Student: What surface does this antibody Fv cover on its target, a ribonuclease P protein component from Katanobacteria?

The target sequence is: MLPRQYRLTDDYDYRRVRRLGKIYQTPFFIISFAPSKDPKSIRFGFIVSKKIDKRAVIRNRVTRLMREMVSLSINNIPLGFDFVFIAKARMLNADLSLIKSAFSSFLTSFR

The starting heavy and light chains are: VH: QVQLKESGPGILQPSQTLSLTCSFSGFPNSYYIMFVSWIRQPSGKGLEWLAHIDLGNKKYYNPSLKSRLKISKDTSNNQVFLKITSVDTADTATYYCVQTFYGYWGQGTSVTVSS VL: DIVLTQSPGSLAVSLGQRATISCRASESLYSLDFSFLHWYQQKPGQPPKLLIYRDDFRASGIPDRFSGSGSRTDFTLTINPVEADDVATYYCQQDKKNLWTFGAGTKLEIK

Predicted starting complex, target first:
Amino acid sequence: MLPRQYRLTDDYDYRRVRRLGKIYQTPFFIISFAPSKDPKSIRFGFIVSKKIDKRAVIRNRVTRLMREMVSLSINNIPLGFDFVFIAKARMLNADLSLIKSAFSSFLTSFR
Amino acid sequence: QVQLKESGPGILQPSQTLSLTCSFSGFPNSYYIMFVSWIRQPSGKGLEWLAHIDLGNKKYYNPSLKSRLKISKDTSNNQVFLKITSVDTADTATYYCVQTFYGYWGQGTSVTVSS
Amino acid sequence: DIVLTQSPGSLAVSLGQRATISCRASESLYSLDFSFLHWYQQKPGQPPKLLIYRDDFRASGIPDRFSGSGSRTDFTLTINPVEADDVATYYCQQDKKNLWTFGAGTKLEIK
């Protein structure tokens, strides 16, 4: 479970990261990321559109999968950034190992 | 306080290699040097993009100048470099480095290729 | 290879009036619902300064009298009302696929 201190909760912050952030594509999701004002913080937001699936149960499952991916990777994520993950249709049939591998490739790009 | 500072030779002769350095200070971490562009501006003229270094050390070059350009970085010293080979008078300009998240620009460094 | 065509090359506007600057791209500047068109201001003797990110999002500290709009290939920067401090050259810039191009610039003067 991703602790509350790591969650983007404000609509303004989602819009800021979505609009100002740099974009990295994976087969499962798009990662939009922007510097935080606090160089010691990291925060994560997740967007699963009704266009992906109209059923809330399914969208909530996709969101939880992405949160778990982030939680398992937390110690490898650079501080000082806010991240928004935007689900693609392939998330509906994805498992944790596949999406964690895609996220790891992104994180390696920061090195 | 966050700063980018360009440095270069000031004046050089045709056919030489122009070497430019962008130095970063006051940034909270070294991730900022992963996102840098070089841009030049001849006196009284517009802006011309030269090169960009991005996430994963991916490098992008202006297609019309690509064969003459090399961008690189030194993370341990918080520096990004640009080399331009075989200069001529058309390369006379002010050269800027830009941190491309929120658009932090250096003050620029003047380069003259004398005839 | 994306060409940005700015118009006009220069304009003179009375204080308090509206200035409108156009930028036309040789292909769409949208990808994945993100715009890749930005606007810069450059005052004499200074480096350029970001005004508008992603076609309509004002950068931090930019007053409301600056606004951007556009669609796909046709973009507009509006300054309303024009103030004396706005004397500058304005550039549109795109970074689609990390290959940057700039428009030729539009010089704004007060008449």
């Amino acid at each position: 479970m991703l602790p509350r201190q790591y969650r983007l909760t404000d609509d303004y912050d989602y819009r800021r990261v979505r609009r100002l952030g740099k974009i990295y594509q994976t087969p499962f999701f798009i990662i939009s990321f922007a510097p935080s004002k606090d160089p010691k913080s990291i925060r994560f937001g997740f967007i699963v559109s009704k266009k992906i699936d109209k059923r809330a149960v399914i969208r909530n499952r996709v969101t939880r999968l992405m949160r778990e991916m982030v939680s398992l990777s937390i110690n490898n994520i650079p501080l000082g950034f806010d991240f928004v993950f935007i689900a693609k249709a392939r998330m509906l049939n994805a498992d944790l190992s596949l999406i964690k591998s895609a996220f790891s490739s992104f994180l390696t790009s920061f090195r | 306080q966050v700063q980018l500072k360009e440095s270069g030779p000031g004046i050089l002769q045709p056919s030489q290699t122009l070497s430019l350095t962008c130095s970063f200070s006051g940034f909270p971490n070294s991730y900022y040097i992963m996102f840098v562009s070089w841009i030049r501006q001849p006196s009284g003229k517009g802006l011309e993009w030269l090169a960009h270094i991005d996430l994963g050390n991916k490098k992008y070059y202006n297609p019309s100048l690509k064969s003459r350009l090399k961008i690189s970085k030194d993370t341990s010293n918080n520096q990004v470099f640009l080399k331009i080979t075989s200069v001529d008078t058309a390369d006379t300009a002010t050269y800027y480095c830009v941190q491309t998240f929120y658009g932090y620009w250096g003050q620029g460094t003047s380069v003259t290729v004398s005839s | 290879d994306i060409v940005l065509t700015q118009s006009p090359g220069s304009l003179a506007v009375s204080l308090g009036q509206r200035a409108t600057i156009s930028c036309r791209a040789s292909e769409s500047l949208y990808s994945l619902d993100f715009s890749f068109l930005h606007w810069y201001q450059q005052k004499p003797g200074q480096p350029p300064k970001l005004l508008i990110y992603r076609d309509d999002f004002r950068a931090s500290g930019i007053p409301d009298r600056f606004s951007g709009s556009g669609s796909r290939t046709d973009f507009t920067l509006t300054i309303n009302p024009v103030e004396a401090d706005d004397v500058a050259t304005y550039y549109c810039q795109q970074d689609k696929k990390n290959l940057w191009t700039f428009g030729a610039g539009t010089k704004l003067e007060i008449k």

Tutor: It covers strands bearing Lys22, Ile23 and Phe33, the stretch around Pro35, and helices presenting Arg19 and Leu20 in one place and Phe106, Ser109 and Phe110 in another. All structures and outcomes here are predictions, with no binding measurements behind them. Numbering is sequential along each chain, and residues without a heavy-chain or light-chain label are the target's. Each variant is compared with the parent sequence, the best design so far.

Student: What happens with heavy-chain proline 28 to glutamate and tyrosine 31 to glutamine?

Tutor: The calculation strongly disfavors the pair. In the parent, the proline rests on Pro39 and the tyrosine on Pro78, Phe81 and Phe110. The variant has no reliable placement. Polar side chains may suit these nonpolar partners poorly, but neither swap is isolated.

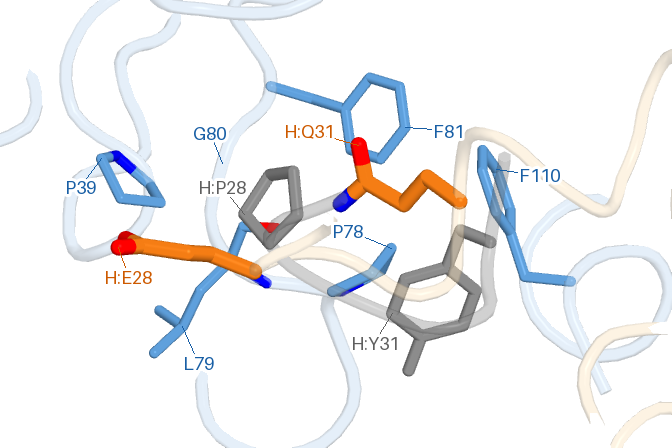
Heavy-chain proline 28 to glutamate and tyrosine 31 to glutamine are overlaid on the parent's pose near Pro39, Phe81 and Phe110, with old side chains gray, new ones orange and target residues blue. Here and below, any dashes link polar atoms that lie close in one sampled model; the description keeps to bonds found in a majority of the models.

Student: And heavy-chain leucine 55 to phenylalanine with threonine 100 to glutamate?

Tutor: This variant is disfavored. The leucine lies against Phe106, Ser109 and Phe110, and the threonine hydrogen-bonds to Lys22. The variant's position is too uncertain for contacts to explain the result.

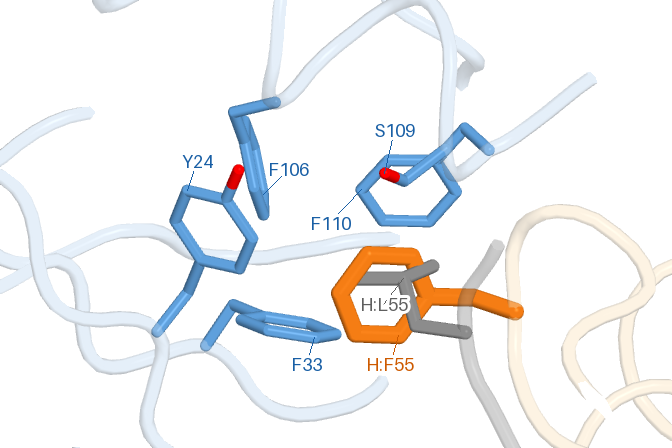
Heavy-chain leucine 55 to phenylalanine is shown with Phe106, Ser109 and Phe110.

Student: What about heavy-chain tyrosine 32 to phenylalanine with leucine 55 to valine?

Tutor: Together they are heavily disfavored, and no dependable pose emerges. The tyrosine, which sits on Pro35, loses its hydroxyl, while valine offers less reach toward Phe106 and Phe110. Either could matter.

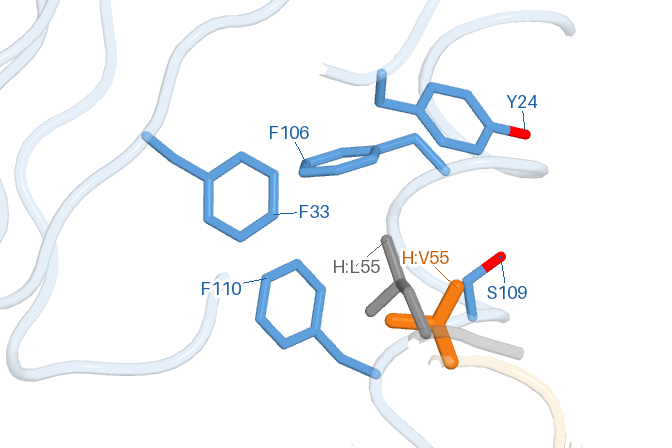
Heavy-chain leucine 55 to valine is overlaid on the parent's pose beside Phe106 and Phe110.

Student: How do heavy-chain glycine 56 to threonine and light-chain aspartate 56 to lysine fare?

Tutor: They are strongly disfavored, leaving the docking uncertain. The parent's glycine hydrogen-bonds to Ser109, backbone to backbone, and its aspartate forms a salt bridge with Arg19. Lysine might repel that arginine, and threonine might strain the loop.

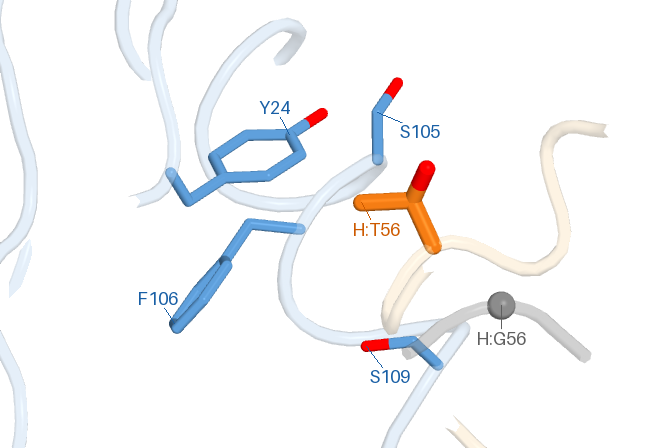
Heavy-chain glycine 56 to threonine is shown near Ser109.

Student: What does light-chain alanine 59 to leucine do?

Tutor: It is favored by the calculation and joins the parent sequence. The alanine, in the second light-chain loop, has no lasting contact, whereas leucine reaches Leu20. The longer side chain probably buries more nonpolar surface.

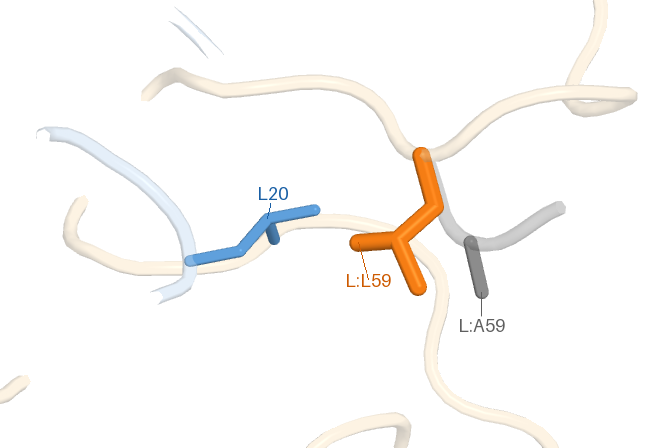
Light-chain alanine 59 to leucine is shown beside Leu20.

Student: And heavy-chain threonine 100 to glutamate with phenylalanine 101 to tryptophan?

Tutor: The calculation favors this pair, so both carry forward. In the third heavy-chain loop, glutamate replaces the hydrogen bond to Lys22 with a salt bridge. Tryptophan keeps the phenylalanine's partners, Lys22, Phe33, Ala34, Pro35 and Phe81, and heavy-chain Leu55 gains Tyr24. Charge pairing and a broader ring could each help. Glutamate also appears in an earlier disfavored pair, so its own contribution is unclear.

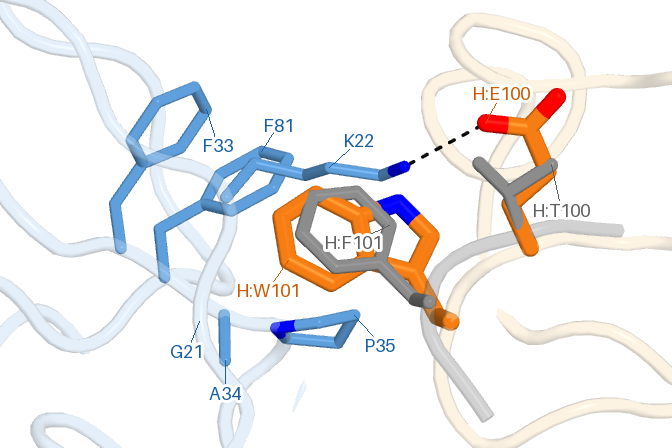
Heavy-chain threonine 100 to glutamate and phenylalanine 101 to tryptophan are shown with Lys22, Phe33, Pro35 and Phe81.

Student: What comes of heavy-chain tyrosine 31 to phenylalanine with glycine 56 to threonine?

Tutor: That combination is disfavored by a wide margin. The new ring keeps Pro78 and Phe81 but loses Phe110, and threonine touches Ser109 without the glycine's backbone bond. Heavy-chain Met34 also leaves Phe110. Despite new light-chain contacts, the fit against this helix seems to loosen, through either swap or both.

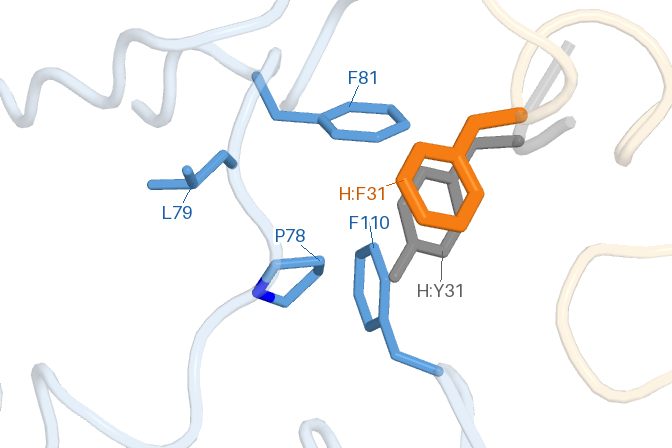
Heavy-chain tyrosine 31 to phenylalanine is shown with Pro78, Phe81 and Phe110.

Student: What about heavy-chain leucine 55 to serine alone?

Tutor: It is strongly disfavored. Serine hydrogen-bonds to the Ser109 backbone but gives up the leucine's packing against Tyr24, Phe33, Phe106 and Phe110. It is probably too small to cover this aromatic patch.

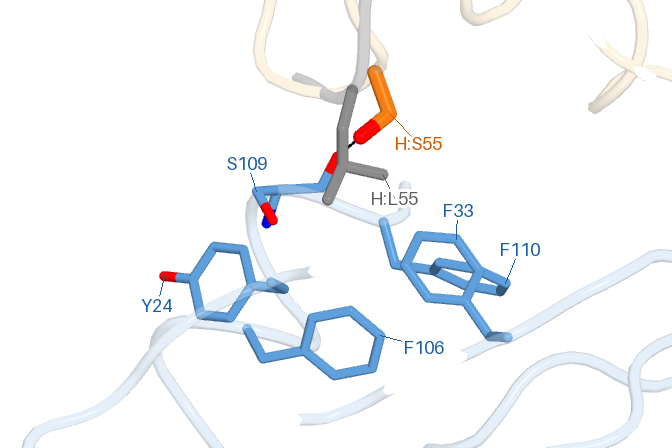
Heavy-chain leucine 55 to serine is shown among Tyr24, Phe33, Phe106, Ser109 and Phe110.

Student: And heavy-chain leucine 55 to phenylalanine with tryptophan 101 to phenylalanine?

Tutor: The calculation disfavors them sharply. Both positions keep all their partners, so the contacts don't explain it. Crowding at the first or poorer filling at the second is possible.

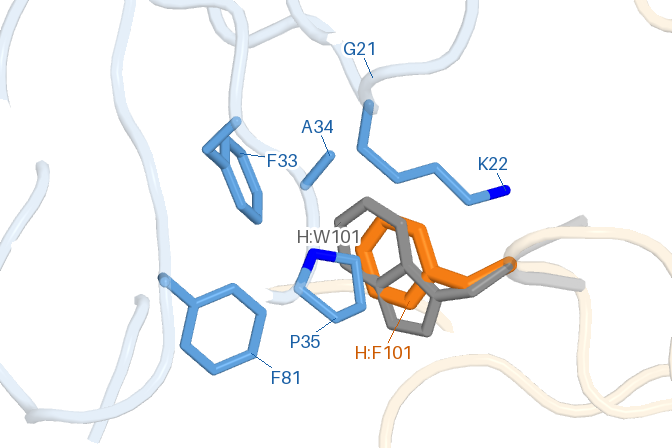
Heavy-chain tryptophan 101 to phenylalanine is shown with Lys22, Phe33, Pro35 and Phe81.

Student: How does light-chain aspartate 56 to tyrosine fare?

Tutor: This swap is disfavored. The salt bridge to Arg19 disappears, tyrosine finds no stable partner, and light-chain Arg54 loses a hydrogen bond to Arg19. That suggests a negative charge belongs here.

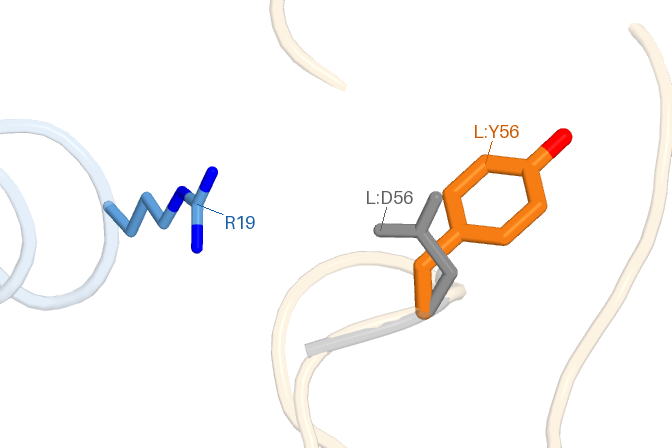
Light-chain aspartate 56 to tyrosine is shown near Arg19.

Student: What about heavy-chain tyrosine 102 to asparagine?

Tutor: Asparagine is disfavored by the calculation. The tyrosine hydrogen-bonds to Arg16 and lies against Arg16, Leu20 and Pro35, while its replacement only grazes Leu20. It seems too short to span them.

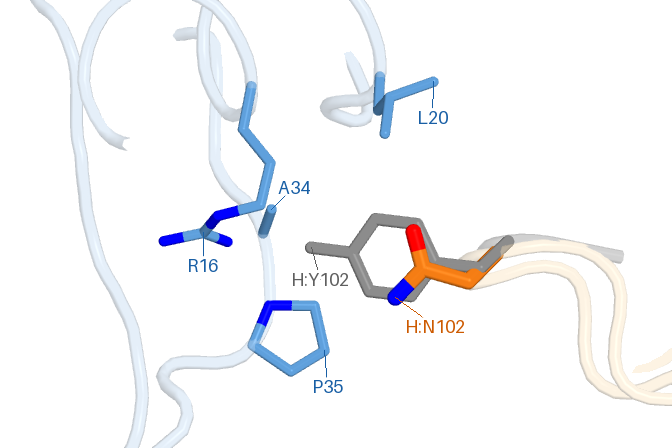
Heavy-chain tyrosine 102 to asparagine is shown with Arg16, Leu20 and Pro35.

Student: And heavy-chain asparagine 29 to arginine?

Tutor: Arginine is favored and enters the parent sequence. The asparagine, in the first heavy-chain loop, only brushes Pro39 and Leu79. Arginine lies along Pro39 and hydrogen-bonds to the backbones of Ser36 and Gly80, plausibly tying those loops to the binder. Nearby, heavy-chain Tyr31 trades Pro78 and Phe110 for Pro35, heavy-chain Met34 gains Phe81, and heavy-chain Pro28 leaves Pro39.

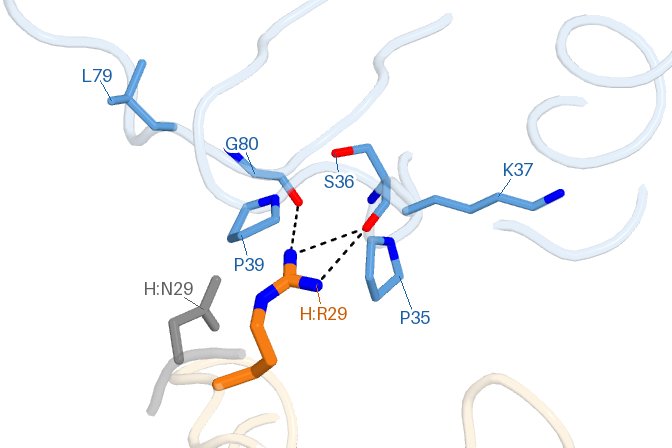
Heavy-chain asparagine 29 to arginine is shown with Ser36, Pro39 and Gly80.

Student: What does heavy-chain arginine 29 to glutamine do?

Tutor: The calculation disfavors it. Glutamine still touches Pro39, but the backbone bonds vanish and heavy-chain Met34 loses Phe81, despite some light-chain gains. Arginine's reach and hydrogen-bond donors therefore appear to matter.

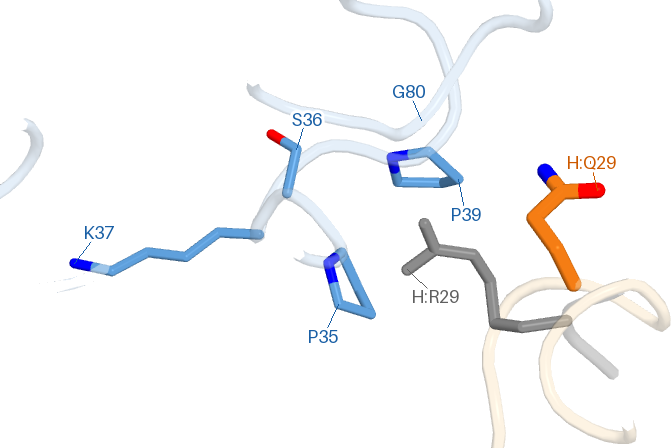
Heavy-chain arginine 29 to glutamine is shown with Ser36, Pro39 and Gly80.

Student: How about heavy-chain phenylalanine 35 to leucine?

Tutor: Leucine is heavily disfavored. It retains Lys22 but loses Phe33, while heavy-chain Met34 and Leu55 lose Phe81 and Phe106, respectively. The ring likely supports the surrounding packing in a way that a smaller hydrophobic side chain cannot.

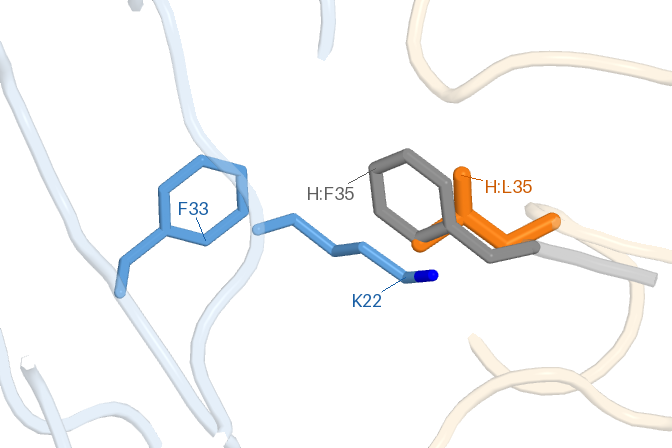
Heavy-chain phenylalanine 35 to leucine is shown with Lys22 and Phe33.

Student: And heavy-chain leucine 55 to histidine with light-chain phenylalanine 36 to tyrosine?

Tutor: This pair is favored, and both swaps are kept. Histidine holds on to Phe33, trades Tyr24 and Phe106 for Phe110, and hydrogen-bonds to Ser109, although heavy-chain Gly56 loses its bond there. The tyrosine just skims Gln25, where phenylalanine has no steady contact, and light-chain Leu32 and Phe34 gain Ile30 and Ile86, respectively. Histidine may combine useful bulk with polarity, but neither swap can take the credit alone.

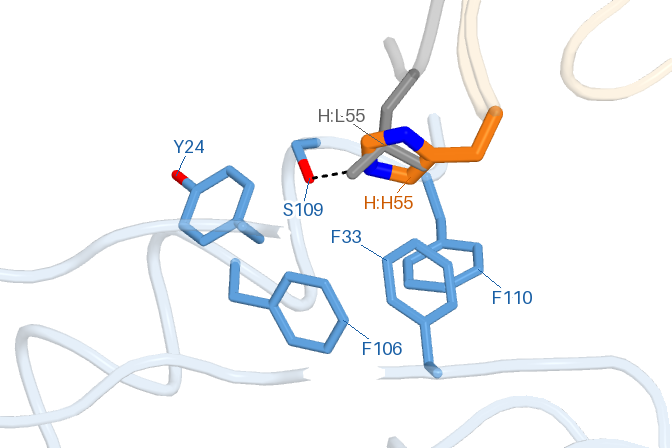
Heavy-chain leucine 55 to histidine is shown with Phe33, Ser109 and Phe110.

Student: Which design comes out best overall?

Tutor: That variant does, strongly favored over the start and with a confidently predicted interface. It carries heavy-chain Arg29, His55, Glu100 and Trp101, and light-chain Tyr36 and Leu59.

Its sequence is: VH: QVQLKESGPGILQPSQTLSLTCSFSGFPRSYYIMFVSWIRQPSGKGLEWLAHIDHGNKKYYNPSLKSRLKISKDTSNNQVFLKITSVDTADTATYYCVQEWYGYWGQGTSVTVSS VL: DIVLTQSPGSLAVSLGQRATISCRASESLYSLDFSYLHWYQQKPGQPPKLLIYRDDFRLSGIPDRFSGSGSRTDFTLTINPVEADDVATYYCQQDKKNLWTFGAGTKLEIK

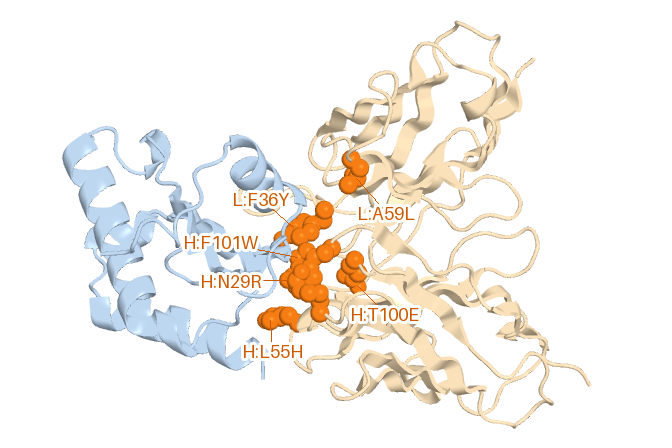
The whole final complex shows the target in pale blue and the binder in pale orange, with side chains that differ from the start as orange spheres.

Student: So what does this target want from a binder?

Tutor: The predictions favor aromatic side chains over Lys22, Phe33 and Pro35, supplied by heavy-chain Phe35, Trp101 and Tyr102. They favor arginine at heavy-chain 29 to reach loop backbones, and leucine at light-chain 59 to cover Leu20. Acidic residues face the positive charges: light-chain Asp56 meets Arg19, and heavy-chain Glu100 meets Lys22. Heavy-chain 55 appears to need moderate bulk, from leucine or histidine. Support for heavy-chain His55, Glu100 and Trp101 comes only from paired swaps.

The predictions argue against shrinking heavy-chain 29, 35, 55 or 102, and against removing the charge at light-chain 56. Replacing heavy-chain Tyr31 or Gly56, or putting phenylalanine at heavy-chain 55, also looks risky, though those swaps appear only in pairs.